# Substitutions in a minibinder against a PIN-family toxin

The target is a putative toxin-antitoxin system toxin component of the PIN family, from unclassified Alphaproteobacteria.

Target sequence: MMRLILDANVIVSSLIKPEGIPGVILREILFNNSHTLLLSEKIVNELRRVLRYPKVRKYISLSDDQLDFWVTSLEMIAHDVCPRFQYDPIVLEEPDDDTYIITAIEGKANCIISGDKHLLKLNPYKGLPILKPSDFLKSSH

Starting binder sequence: RFFELLEEEVGEDKPFTEKQFFAVLDRMPHKDKPAAKKAFREFAEELFRSGPITFKEFRELLAEFLVSMPGGDFENFPEIVRLFEEEKEKR

This is the structural model for those sequences.
Amino acid sequence: MMRLILDANVIVSSLIKPEGIPGVILREILFNNSHTLLLSEKIVNELRRVLRYPKVRKYISLSDDQLDFWVTSLEMIAHDVCPRFQYDPIVLEEPDDDTYIITAIEGKANCIISGDKHLLKLNPYKGLPILKPSDFLKSSH
Amino acid sequence: RFFELLEEEVGEDKPFTEKQFFAVLDRMPHKDKPAAKKAFREFAEELFRSGPITFKEFRELLAEFLVSMPGGDFENFPEIVRLFEEEKEKR
């Protein structure tokens, strides 16, 4: 049973290249009933923002409505975490990344999966693993 | 959560109708996204064409939808990853 957080870039990579490592991880989470994807409003907002980048958008053949539907579908499957507490700054070099740590704490995550160097250098954060996708996939074999 | 609310509305492991689906959807925090609701109505019409479905069937179909939607051009995957990181760091 794994409660997992994916950063927005891992999720977007899953959409763009379903056969890549991020896509394999997302597929394992979605089809394995013992796994739970954790999301929060801030993570979803970041995901929608990244999906609107022109350089990202040109690799996605979906209409805006289809893309919004894809994100909403992901939200429906995921476990919604609504953080209730205030936290001191955590990821000092990239404060917007605090949401992944906060969501993990309040959602009782087992792991954060990210390619972001600022998050990865905190690994393990108070015992919480923060792994890049390839390392997570190797550990699950 | 959608699936928890759905079980409360319908009962454990029972099939649910399109009407029940949207009743539960309207109770979620996501209900303030009208474009998403429109898209789900289109998907739900196809899904419920043959009648009520179970929670397991809906989750499986939604998961298949999520992984089967067309992605981008795969020939430049490493470049796509670099572009993601560049755009994120500019923000």

All structures and changes in binding described here were predicted by computer, not measured in the laboratory.

## D32M/L66I

D32M/L66I was a predicted gain for binding. Binder D32 had made no lasting contact, whereas methionine reached target T72. In the binder's fourth helix, I66 kept leucine's contacts with target L30, W70, S73 and L74 and its backbone hydrogen bond to W70, and added I77. The binder also shifted, and its H30 hydrogen-bonded to target R48. Either substitution may have helped by burying more nonpolar surface. This variant became the working design.

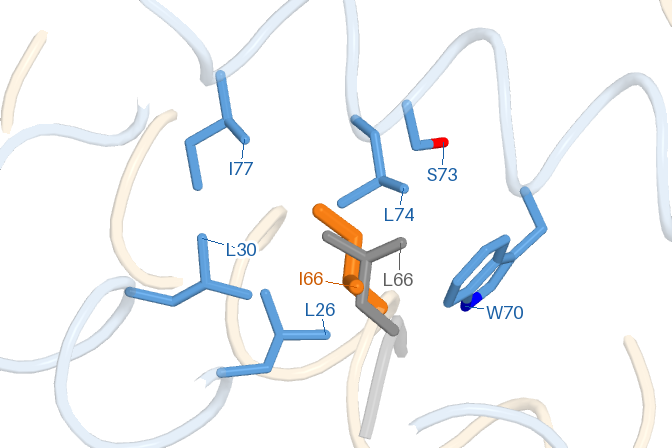
L66I among target L30, W70, S73, L74 and I77, with the old side chain in gray, the new one in orange and target residues in blue. Throughout, dashed lines are the polar contacts of just the one model drawn; only those that persist from model to model count as bonds in the text.

## L6I

The binder was altered by L6I, and its modelled grip stayed about the same. Neither isomer at this first-helix position made sustained contact with the target. Binder F3 lost touch with target M76 and I77 at no evident cost. Leucine was retained.

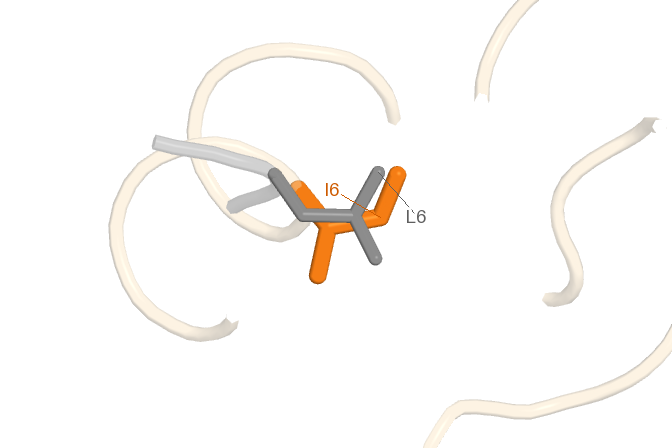
L6I, with no target residue near enough to be drawn.

## R1S

R1S pushed predicted binding upward. Arginine and serine at the binder's N-terminus both rested against target D80, while binder F3 lost its contacts and H30 its hydrogen bond to target R48. These changes do not explain the gain, although a positive charge beside D80 was apparently unnecessary. R1S joined the working design.

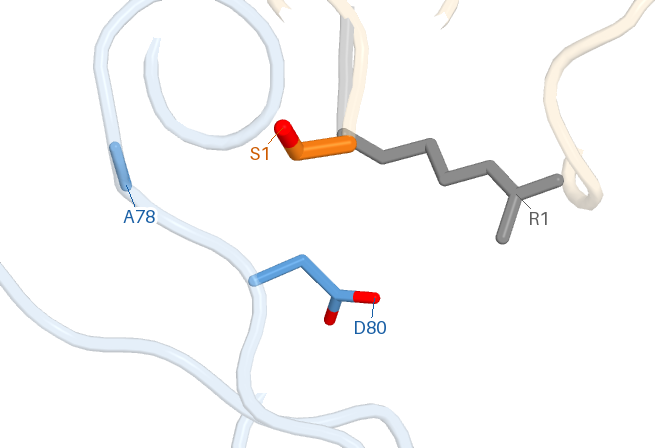
R1S beside target A78 and D80.

## F40Y

The sequence containing F40Y was predicted to bind about as tightly as the working design. In the binder's third helix, tyrosine preserved phenylalanine's contacts with target F69, T72 and M76 and added a hydrogen bond to S73. That bond may only have repaid the cost of removing water from the hydroxyl group. F40 stayed.

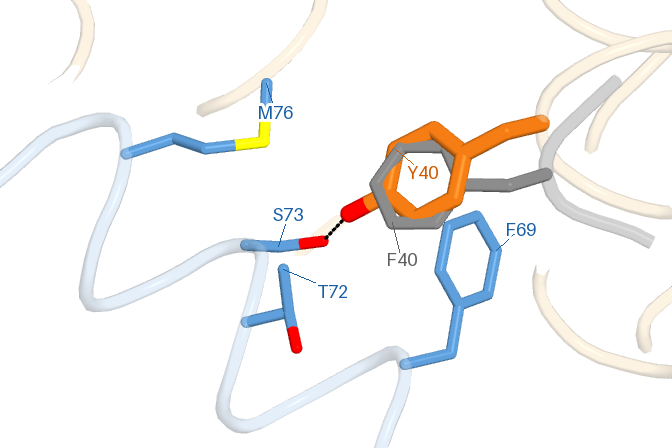
F40Y with target F69, T72, S73 and M76.

## F2L/F58R

When F2L/F58R was tried, modelled binding dropped sharply. Both binder phenylalanines, in the first and fourth helices, had lain against target M76, and the variant could not be placed reliably on the target. Bringing a charge into this nonpolar cluster was a plausible cause, but the smaller side chain at position 2 may also have contributed. Neither substitution was kept.

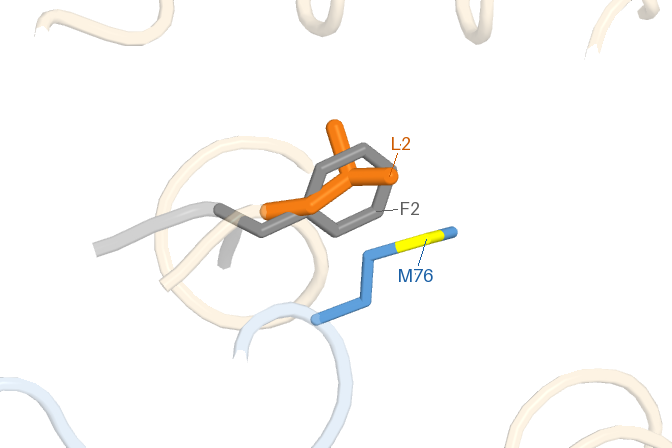
F2L near target M76.

## A36T

With A36T, the binder was predicted to hold the target about as firmly. Alanine in the third helix had touched target D65. Threonine hydrogen-bonded to the D65 backbone and to D68, and leaned against D68 and F69. As with F40Y, new hydrogen bonds brought no clear advantage, perhaps because they replaced bonds to water. A36 remained.

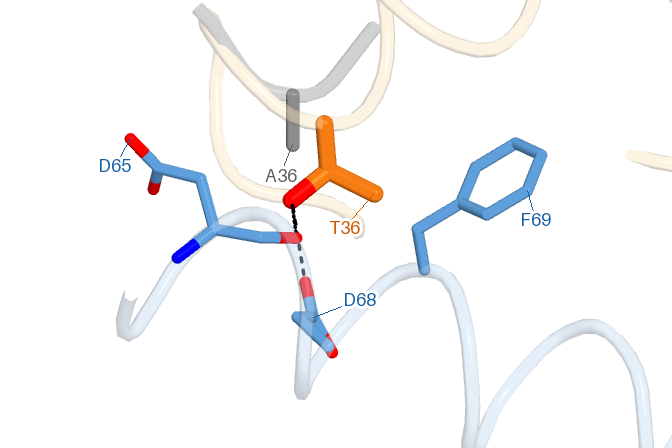
A36T beside target D65, D68 and F69.

## A63M

A63M was a large predicted loss for binding. Alanine in the binder's fourth helix had sat against target L30 and F31. Methionine reached I77 as well, but the binder moved: its F21 and M28 left target M76, and its S1 left D80. The longer side chain probably did not fit without displacing the binder, and it was discarded.

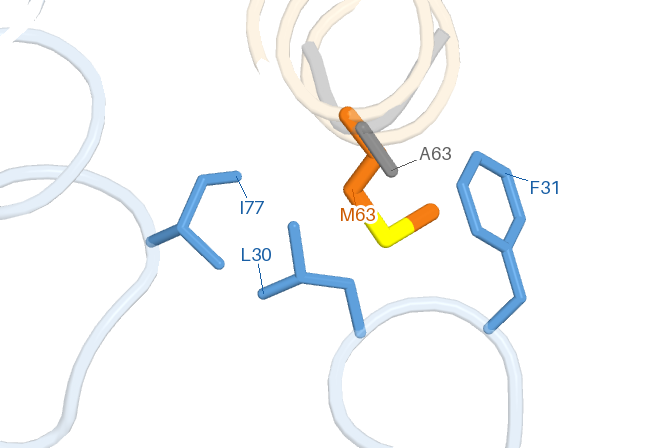
A63M against target L30, F31 and I77.

## F55L/F74Y

F55L/F74Y left the binder's computed grip essentially as it was. Binder position 55 stayed clear of the target with either residue. In the loop after the fourth helix, Y74 kept phenylalanine's contact with target F69 and also touched Q66. A hydroxyl seemed acceptable beside this polar residue, but the pair was not adopted.

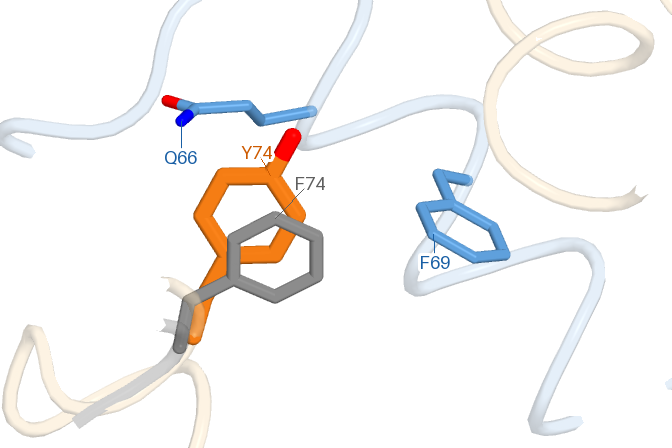
F74Y near target Q66 and F69.

## I66W

I66W pushed predicted binding downward. Tryptophan still met target W70 and S73, but lost isoleucine's contacts with L30, L74 and I77 and the backbone hydrogen bond to W70. The binder shifted, and its L62 came away from target M76. The rigid indole ring was probably too broad for a pocket that accommodated leucine and isoleucine. I66 was retained.

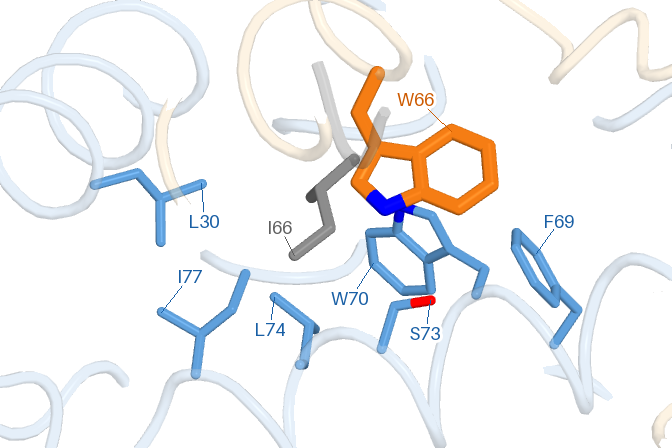
I66W amid target L30, F69, W70, S73, L74 and I77.

## F2I/E4N

The variant containing F2I/E4N bound more loosely in the prediction. In the binder's first helix, I2 still touched target M76, and N4, like the glutamate before it, only grazed H79. Binder S1 lost target D80, and binder E64 lost F31. Isoleucine may have covered the methionine less well than an aromatic ring, but the two substitutions were not separated. Both were dropped.

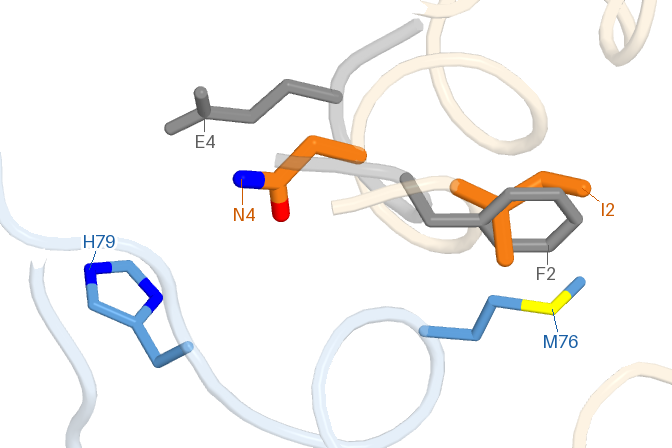
F2I/E4N with target M76 and H79.

## F58V/I66S

On trying F58V/I66S, predicted binding fell steeply, and no dependable arrangement of the complex emerged. Binder F58 had covered target M76, and I66 had filled the pocket around L30, W70 and L74. Shrinking both, and making one polar, probably removed too much hydrophobic surface from the fourth helix, although their separate shares were unknown. The working design stood.

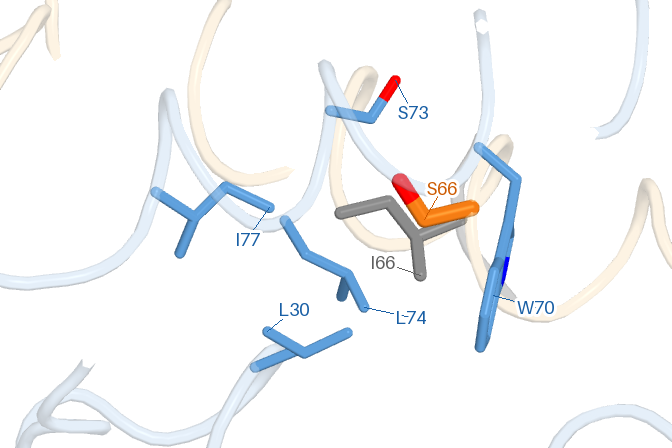
I66S with target L30, W70, S73, L74 and I77.

## F40I/R59I

With F40I/R59I, the modelled hold on the target was about as firm as before. Binder I40 kept target F69 but no longer reached T72 or M76. Binder I59 stayed against target I77 while giving up arginine's hydrogen bonds to the backbone of I29 and L30. Those contacts appeared dispensable, unless one substitution offset the other. Neither was carried forward.

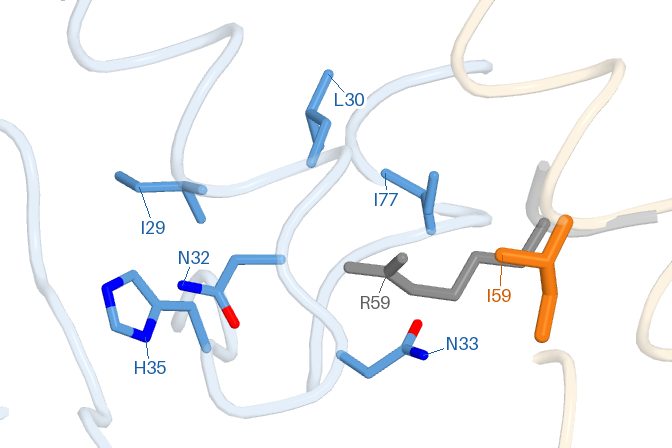
R59I near target I29, L30 and I77.

## F43L/R59N

F43L/R59N was a loss for predicted binding. Leucine in the binder's third helix no longer reached target F69. N59 touched target I77 without arginine's backbone hydrogen bonds, but I59 had also lacked these with no net penalty. The lost aromatic contact, or a short polar side chain beside I77, was therefore the likelier cause. The pair was rejected.

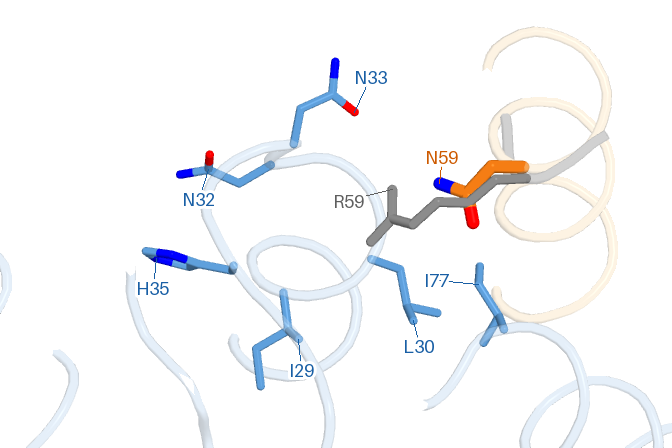
R59N near target I29, L30 and I77.

## K33R/F65L

The binder was altered by K33R/F65L, which tightened its predicted grip. Binder K33, in a loop, had only brushed target D68. Arginine lay along D64, D65 and D68, forming a salt bridge with D65 and a backbone hydrogen bond to D68. In the fourth helix, L65 kept target F69 but lost S73. The fit of a guanidinium group to this acidic patch suggested an explanation, though neither substitution was tested alone. Both entered the working design.

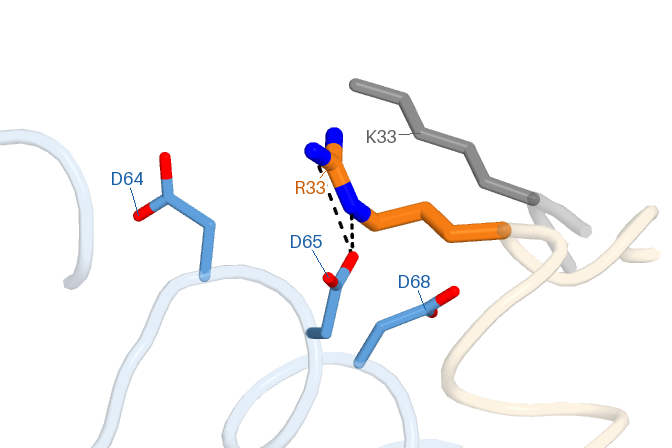
K33R beside target D64, D65 and D68.

## K90T

K90T moved predicted binding in neither direction to any clear degree. This position, late in the binder's fifth helix, did not engage the target as lysine or threonine, so its charge probably mattered little to the interface. K90 stayed.

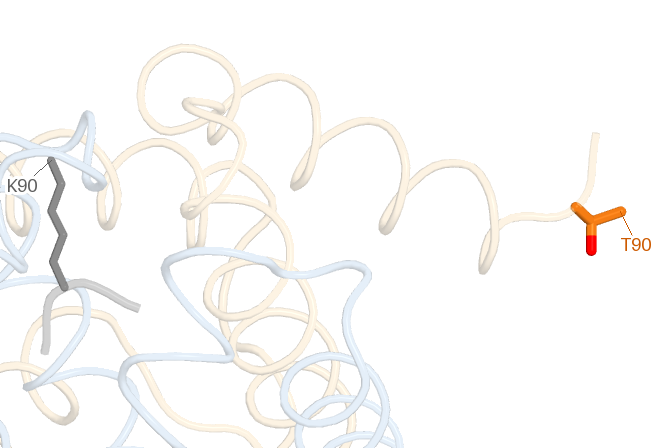
K90T, with the old binder overlaid on the new pose and no target residue close enough to be drawn.

## R59E

The sequence containing R59E was predicted to bind more loosely. Binder E59 still touched target I77 but lost the hydrogen bond to the L30 backbone. A carboxylate cannot donate such a bond and would likely be unfavorable near backbone carbonyls and a nonpolar side chain. The earlier result with isoleucine suggested that this mismatch mattered more than the missing bond. R59 was retained.

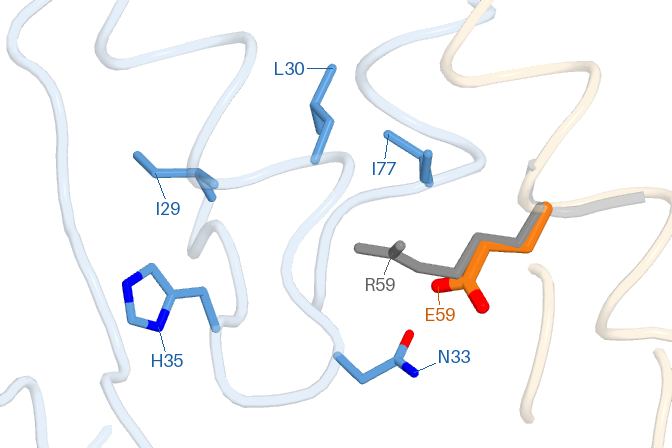
R59E near target I29, L30 and I77.

## H30Q/A63S

When H30Q/A63S was tried, modelled binding declined. In a binder loop, H30 had rested on target R48 and hydrogen-bonded to R48 and D68, whereas glutamine only skimmed R48 and E75. Binder S63 kept the contact with target F31 but brought a hydroxyl to a nonpolar surface. Either change could have been responsible, and neither was kept.

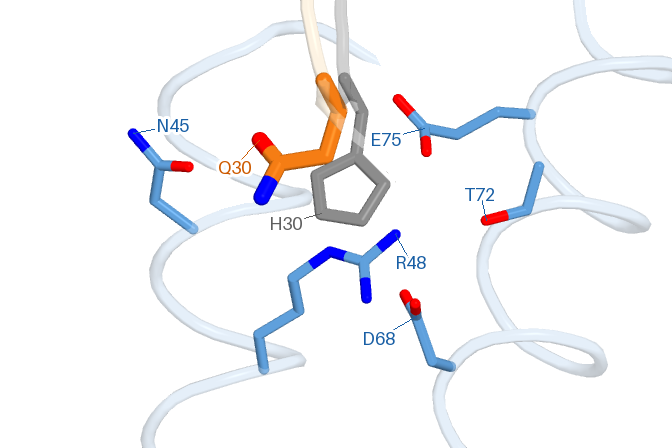
H30Q among target R48, D68, T72 and E75.

## E4Q

With E4Q, the binder was predicted to hold the target more firmly. Binder E4 had by now formed a hydrogen bond to target H79, yet glutamine made no persistent contact. Far away, in the fifth helix, binder F84 settled against target D65, Q66 and F69. Removing a negative charge may have suited the target's acidic binding face, but the local contacts did not explain the gain. E4Q joined the working design.

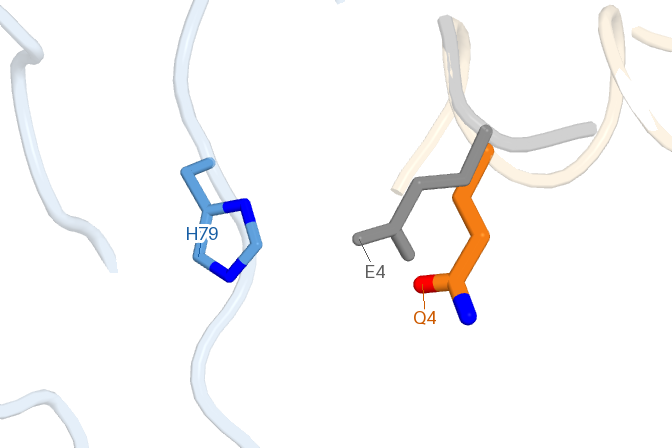
E4Q near target H79.

## L5I

L5I was a large loss for predicted binding. Neither residue at this first-helix position touched the target consistently. Elsewhere, binder F84 lost target D65 and Q66, and binder F40 lost S73. A β-branched side chain may have disturbed the binder's own helix packing, though the contacts did not establish a cause. L5 was retained.

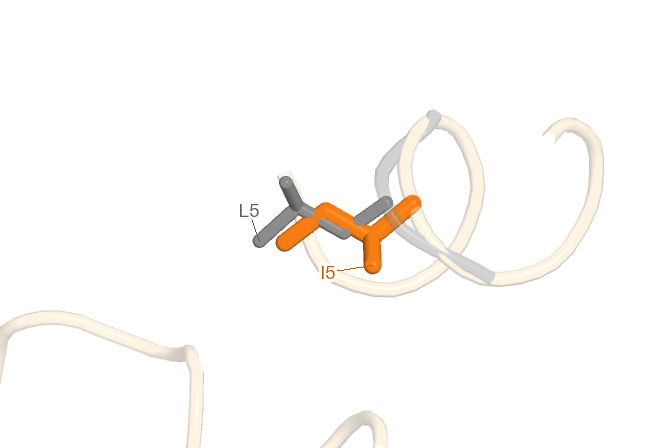
L5I, with no target residue within drawing range.

## The resulting design

The best design carried R1S/E4Q/D32M/K33R/F65L/I66 relative to the start, where I66 came from L66I. It was predicted to bind far better than the starting sequence, with a confidently modelled interface.

Final binder sequence: SFFQLLEEEVGEDKPFTEKQFFAVLDRMPHKMRPAAKKAFREFAEELFRSGPITFKEFRELLAELIVSMPGGDFENFPEIVRLFEEEKEKR

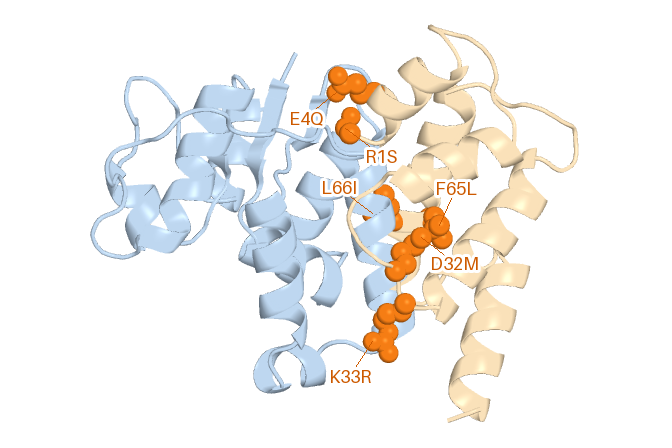
The whole final complex, with the target in pale blue, the binder in pale orange and side chains that differ from the start as orange spheres.

## What the predictions favored

The interface centered on the target helix bearing F69, W70, S73, M76 and I77, together with nearby L30 and F31. The predictions favored a medium-sized aliphatic residue at binder position 66, as in I66, and a small one at 63, as in A63. Tryptophan at 66 and methionine at 63 each lowered predicted binding.

Around target M76 and F69, the predictions favored keeping binder F2, F58 and F43, although these were only replaced in paired substitutions. Binder position 40 tolerated tyrosine, or isoleucine alongside R59I. Position 59 suited arginine and apparently accepted isoleucine, but disfavored glutamate and possibly asparagine.

At the polar edge, the favored design placed binder R33 against target D64, D65 and D68, binder H30 against target R48 and D68, and binder M32 against target T72. Serine at binder position 1 and glutamine at 4 each improved predicted binding for reasons that remained unclear.

The changes to avoid were those that crowded the fourth helix, stripped its hydrophobic side chains or put an acid at position 59. Extra hydrogen bonds from positions 36 and 40 brought no predicted benefit, and L5I showed that even a conservative substitution away from the target could be costly in the model.